# An antibody Fv against human SH3BGRL

The starting design is an antibody Fv that sits on the human adapter protein SH3BGRL, with its heavy chain (HC) over several loops and its light chain (LC) beside a charged helix. All structures and outcomes described here come from a structural model, so they are plausible predictions that no experiment has checked.

Target: VIRVYIASSSGSTAIKKKQQDVLGFLEANKIGFEEKDIAANEENRKWMRENVPENSRPATGYPLPPQIFNESQYRGDYDAFFEARENNAVYAFLGLTAPPGSKEAEVQAKQQA

Starting design: VH: EVQLVESGAEVKKPGSSVKVSCKASGGTFSNYAISWVRQAPGQGPEWMGGIIPILGIAKYAPKFQGRVTITADDFAGTVYMELSSLRSEDTAMYYCAKDSYGWYDFDYWGKGTTVTVSS VL: QSVLTQPPSVSAAPGQKVTISCSGSSSNIGNDYVSWYQQLPGTAPKLLIYENNKRPSGIPDRFSGSKSGTSATLGITGLQTGDEANYYCGTWDSSLSAYVVFGGGTKLTVL

Numbering runs sequentially along each chain and follows no antibody scheme.

In CDR-H1, HC N31, Y32 and A33 lie along the target loop from T60 to L64. In CDR-H2, HC I52, I54, L55 and I57 cover target Y62, I15, P65 and A39, respectively. HC W103 and Y104 in CDR-H3 meet the helix around target R49. LC D32, E51 and K54 form salt bridges with target K46, R57 and E54.

## Round 1: HC Y101->S + LC E51->D + LC S94->R

This variant is probably inferior to the start by the score. The shorter LC D51 pairs with target R49 instead of R57. In CDR-L3, LC R94 gains a salt bridge to target E43 but presses its positive charge against target K46, which loses its bridge to LC D32. HC S101 grazes the target loop, and HC Y32 leaves target T60. These losses may outweigh the gains.

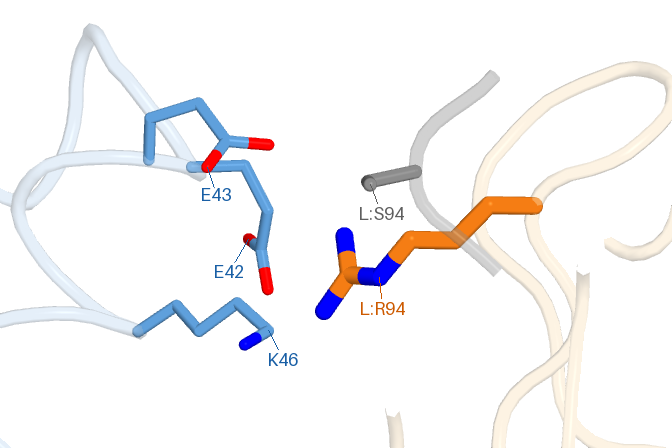
LC S94->R near target E42, E43 and K46, with the old side chain gray, the new one orange and target residues blue. Only one of the repeated predictions is pictured each time, with dashes for its possible hydrogen bonds; the discussion ignores those that don't recur across predictions.

## Round 2: HC Y101->S + LC S94->D

Predicted binding is reduced. LC D94, where serine had no stable partner, complements target K46 with a salt bridge, while HC S101 only brushes target R49. However, LC W92 comes off target E42 and HC Y32 loses its hydrogen bond to target T60, and the new charge pair apparently does not compensate.

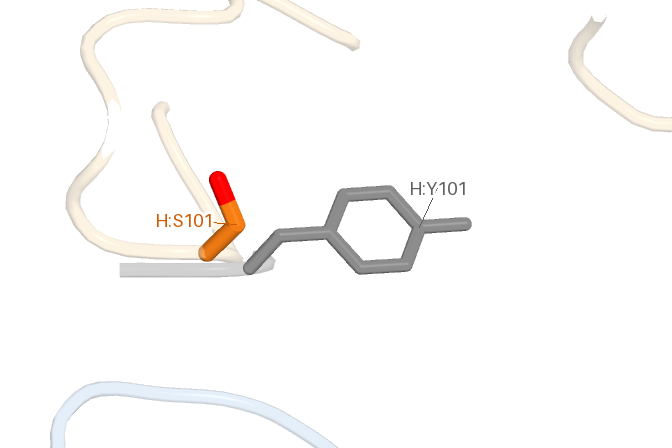
HC Y101->S, with no target residue near enough to draw.

## Round 3: HC Y101->S + LC E51->D + LC K54->R

The design scores below the start, which remains the incumbent. Both CDR-L2 swaps keep their charge but alter the reach of side chains that bridged to target R57 and E54. The model cannot place this variant reliably, so contacts offer no explanation.

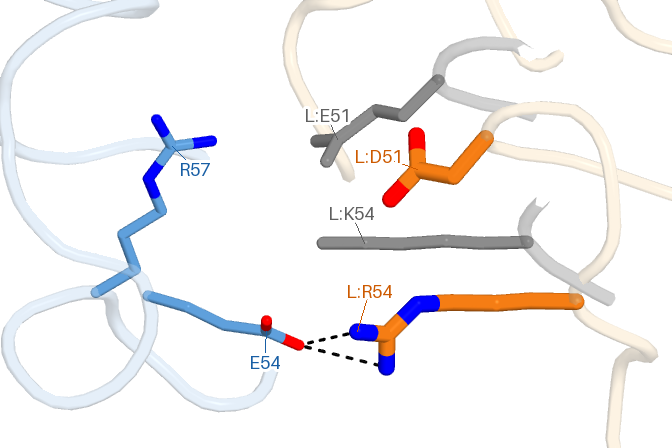
LC K54->R and LC E51->D with target E54 and R57.

## Round 4: HC Y101->S + LC V100->Y

Predicted binding is essentially unchanged, and neither swap is kept. HC S101 makes a backbone hydrogen bond with target R49, where tyrosine had no lasting contact. LC position 100 stays out of the interface with either side chain. The HC Y101 ring therefore looks dispensable.

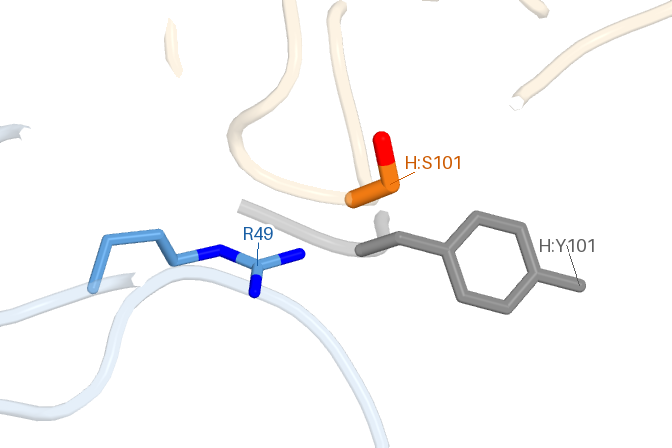
HC Y101->S beside target R49.

## Round 5: HC A58->T + HC Y101->S + LC V100->E

The modelled interface improves slightly, and this design becomes the incumbent. Neither HC position 58 nor LC position 100 engages the target before or after, and HC S101 merely skims target Y62. HC N31 loses its backbone pairing with target Y62, and HC Y32 lets go of target T60. The contacts do not account for the gain.

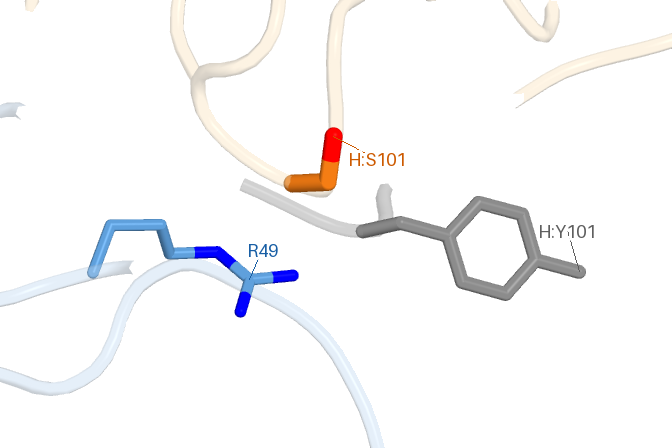
HC Y101->S shown with target R49.

## Round 6: HC I52->W + HC I57->L + HC S100->H + LC W92->N

The result is far inferior by the score, with no dependable binding pose. In the incumbent, HC I52, HC I57 and LC W92 rest against target R45, A39 and E42, and HC S100 lies at the edge of target G61 and Y62. Added HC bulk could crowd this surface while the LC loses an aromatic contact, but no swap can be singled out.

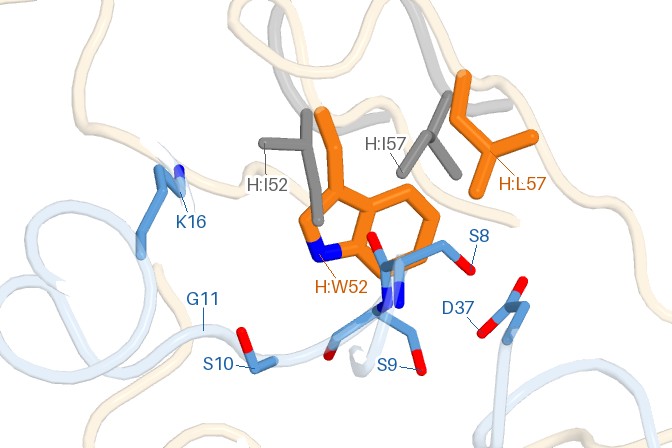
HC I52->W and HC I57->L, with the old binder overlaid on the new pose, near target S8 to G11, K16 and D37.

## Round 7: HC T28->P + HC I52->M + HC D105->E + LC N31->D

Predicted binding is improved, and all four swaps carry forward. The flexible HC M52 lies against target Y62 as well as R45, whereas the incumbent's isoleucine reached only R45. LC D31 in CDR-L1 keeps the backbone hydrogen bond with target K46 and adds a salt bridge to it. Either change could offset the packing that HC I54 loses on target I15 and L64. HC P28 and E105 make no persistent contact.

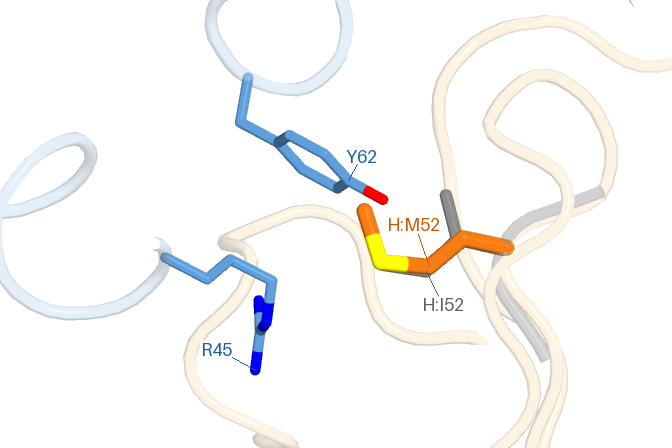
HC I52->M with target R45 and Y62.

## Round 8: HC S101->I + HC G102->R + LC D31->Y

The modelled interface deteriorates. HC R102 reaches target E54 for a salt bridge but sits close to target R49 and R57, which probably repel it. LC Y31 trades the salt bridge with target K46 for packing there and a hydrogen bond to target E43. HC I101 finds no partner, and HC M52 and Y104 stop packing against target R45.

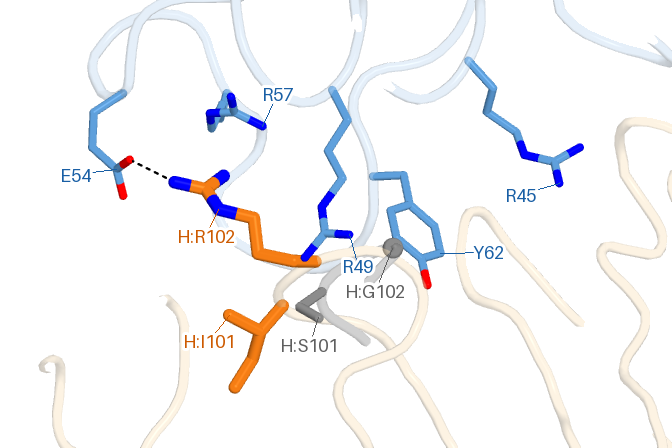
HC G102->R and HC S101->I among target R45, R49, E54, R57 and Y62.

## Round 9: HC M52->I + HC W103->Y + HC Y104->W

This combination scores slightly below the incumbent. The smaller HC Y103 holds target R49 but gives up E50, and HC W104 lacks the tyrosine's hydrogen bond to target R45. HC I52 touches the same residues as methionine, so the exchanged aromatics are the likelier cause.

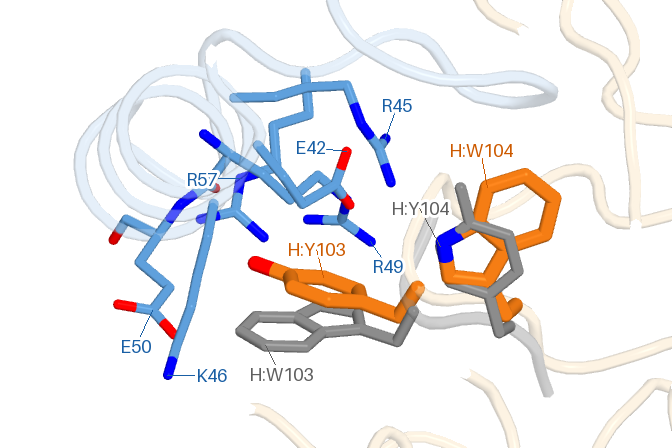
HC W103->Y and HC Y104->W facing target E42, R45, K46, R49, E50 and R57.

## Round 10: HC S35->H + LC E51->D + LC K54->R + LC S94->R + LC A98->G

By the score this design is far superior, and it takes over as incumbent. LC E51 has no stable partner in the previous incumbent, whereas D51 bridges to target R49. LC R54, like the lysine, only grazes target E54, and HC H35, LC R94 and LC G98 have no lasting contacts. Elsewhere, HC S100 pairs backbones with target Y62, HC L55 gains target A7, and HC W103 gains target R45 while losing E50.

The new bridge and a reseated HC may explain the gain. Yet LC D51 also forms that bridge in round 1, so any benefit seems to depend on the surrounding sequence.

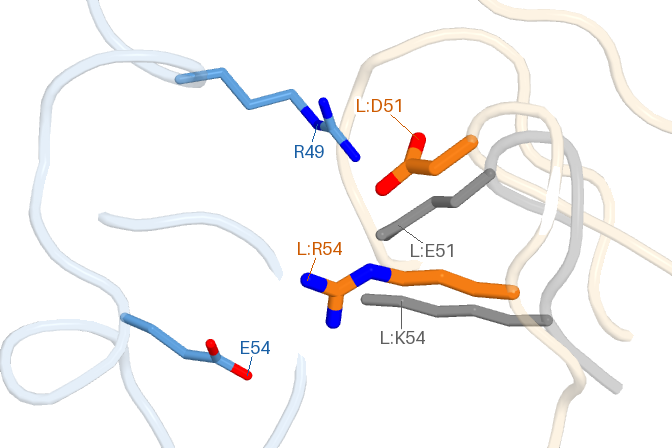
LC E51->D and LC K54->R with target R49 and E54.

## Round 11: HC S30->Y + HC Y32->M + HC M52->L

Predicted binding is sharply reduced, and the Fv's placement becomes uncertain. In the incumbent all three positions border target Y62, with HC M52 also against target R45. Reshaping them together may spoil the fit around that ring.

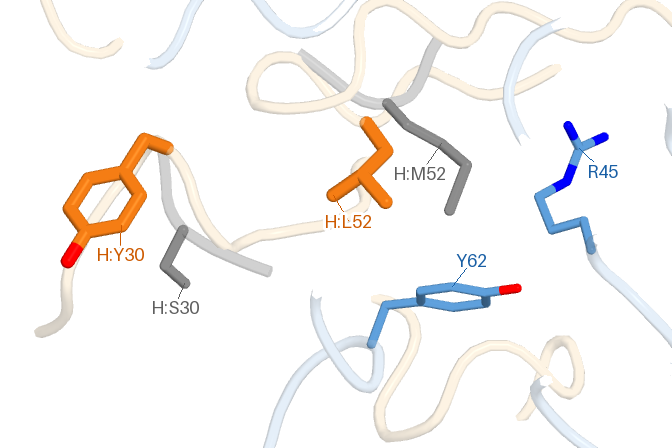
HC M52->L and HC S30->Y near target R45 and Y62.

## Round 12: HC H35->S + HC G50->S + LC G98->A

The variant scores about level with the incumbent, which stays. LC A98 regains a faint touch on target E42, and both HC positions remain out of contact. Two of these swaps undo parts of round 10, suggesting that HC H35 and LC G98 are not essential to that gain.

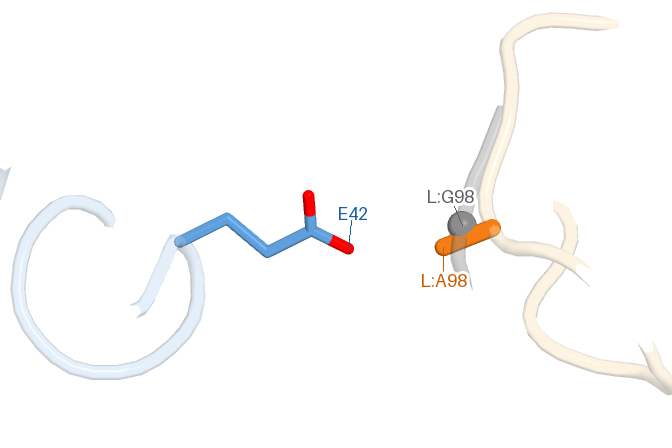
LC G98->A next to target E42.

## Round 13: HC G50->I + LC S35->H + LC S97->R

This design is inferior by the score. HC I50 just reaches target R45, LC R97 skims target E42 as serine did, and LC H35 stays clear. CDR-H2 contacts shift, with HC L55 losing its backbone pairing to target S10 and HC I54 gaining one to target G11. Since serine appears tolerated at HC position 50, isoleucine's bulk may be displacing the loop.

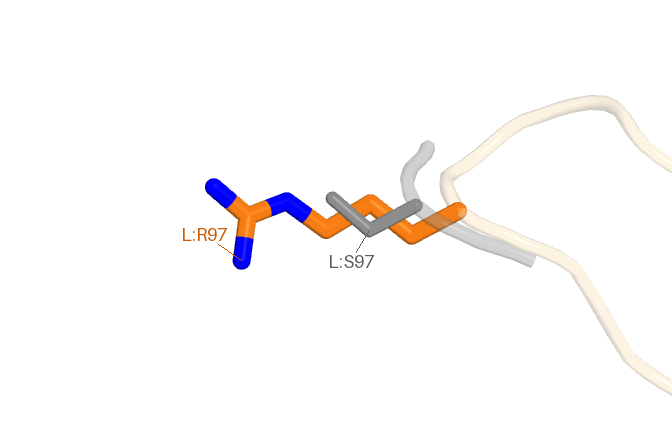
LC S97->R, with no target residue within drawing range.

## Round 14: HC N31->L + HC S101->V

The pair scores far below the incumbent and yields no trustworthy pose. HC N31 hydrogen-bonds to the backbone of target T60 and Y62, which a leucine side chain cannot do. HC S101 touches target R49 and Y62 only lightly, so the asparagine seems the greater loss, although a branched valine could also strain CDR-H3.

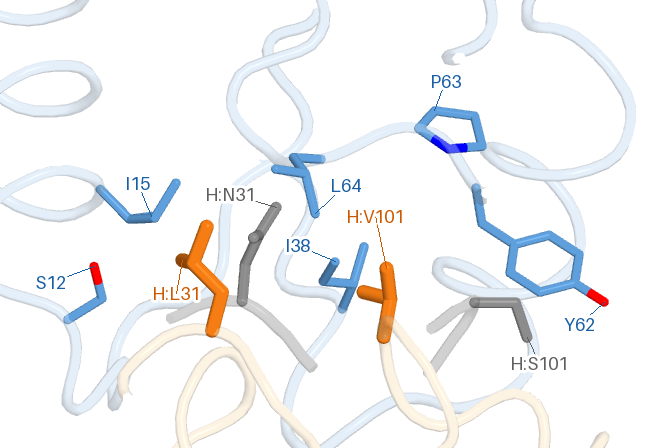
HC N31->L and HC S101->V, with the old binder overlaid on the new pose, near target S12, I15, I38 and Y62 to L64.

## The final design

The best design comes from round 10. It combines the swaps of rounds 5, 7 and 10, scores far above the start and has a confidently predicted interface.

Final design: VH: EVQLVESGAEVKKPGSSVKVSCKASGGPFSNYAIHWVRQAPGQGPEWMGGIMPILGITKYAPKFQGRVTITADDFAGTVYMELSSLRSEDTAMYYCAKDSSGWYEFDYWGKGTTVTVSS VL: QSVLTQPPSVSAAPGQKVTISCSGSSSNIGDDYVSWYQQLPGTAPKLLIYDNNRRPSGIPDRFSGSKSGTSATLGITGLQTGDEANYYCGTWDRSLSGYEVFGGGTKLTVL

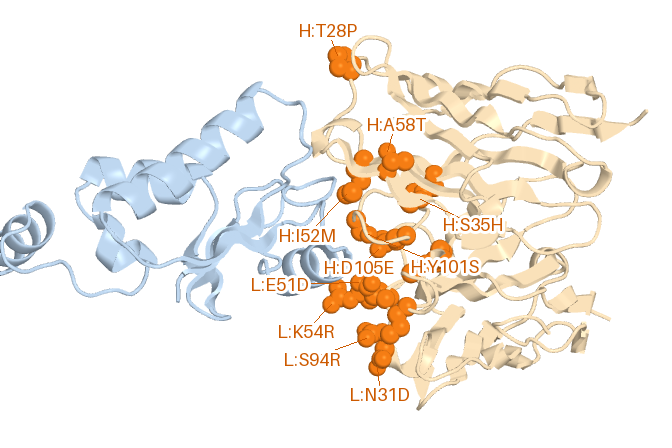
The whole final complex, with the target pale blue, the binder pale orange and side chains changed from the start as orange spheres.

## What SH3BGRL wants from a binder

On the target's loops, the predictions favor a small hydrogen-bonding side chain like HC N31 against the backbone of T60 and Y62. Aliphatic residues at HC 52, 54, 55 and 57 cover target Y62, I15, P65 and I38, while the CDR-H2 backbone bonds to target S9 and S10.

On the helix, they favor a broad aromatic at HC 103 and a hydrogen-bonding tyrosine at HC 104, surrounded by complementary charges. Acidic LC D31 and D32 face target K46, LC D51 and HC E105 pair with target R49, and HC K59 meets target E42.

The predictions disfavor designs that put arginine at HC 102 beside target R49 and R57, make HC 31 hydrophobic, add bulk at HC 50 or 52, or reshape several neighbors of target Y62 at once. Each of these cautions is inferred from swaps made in combination.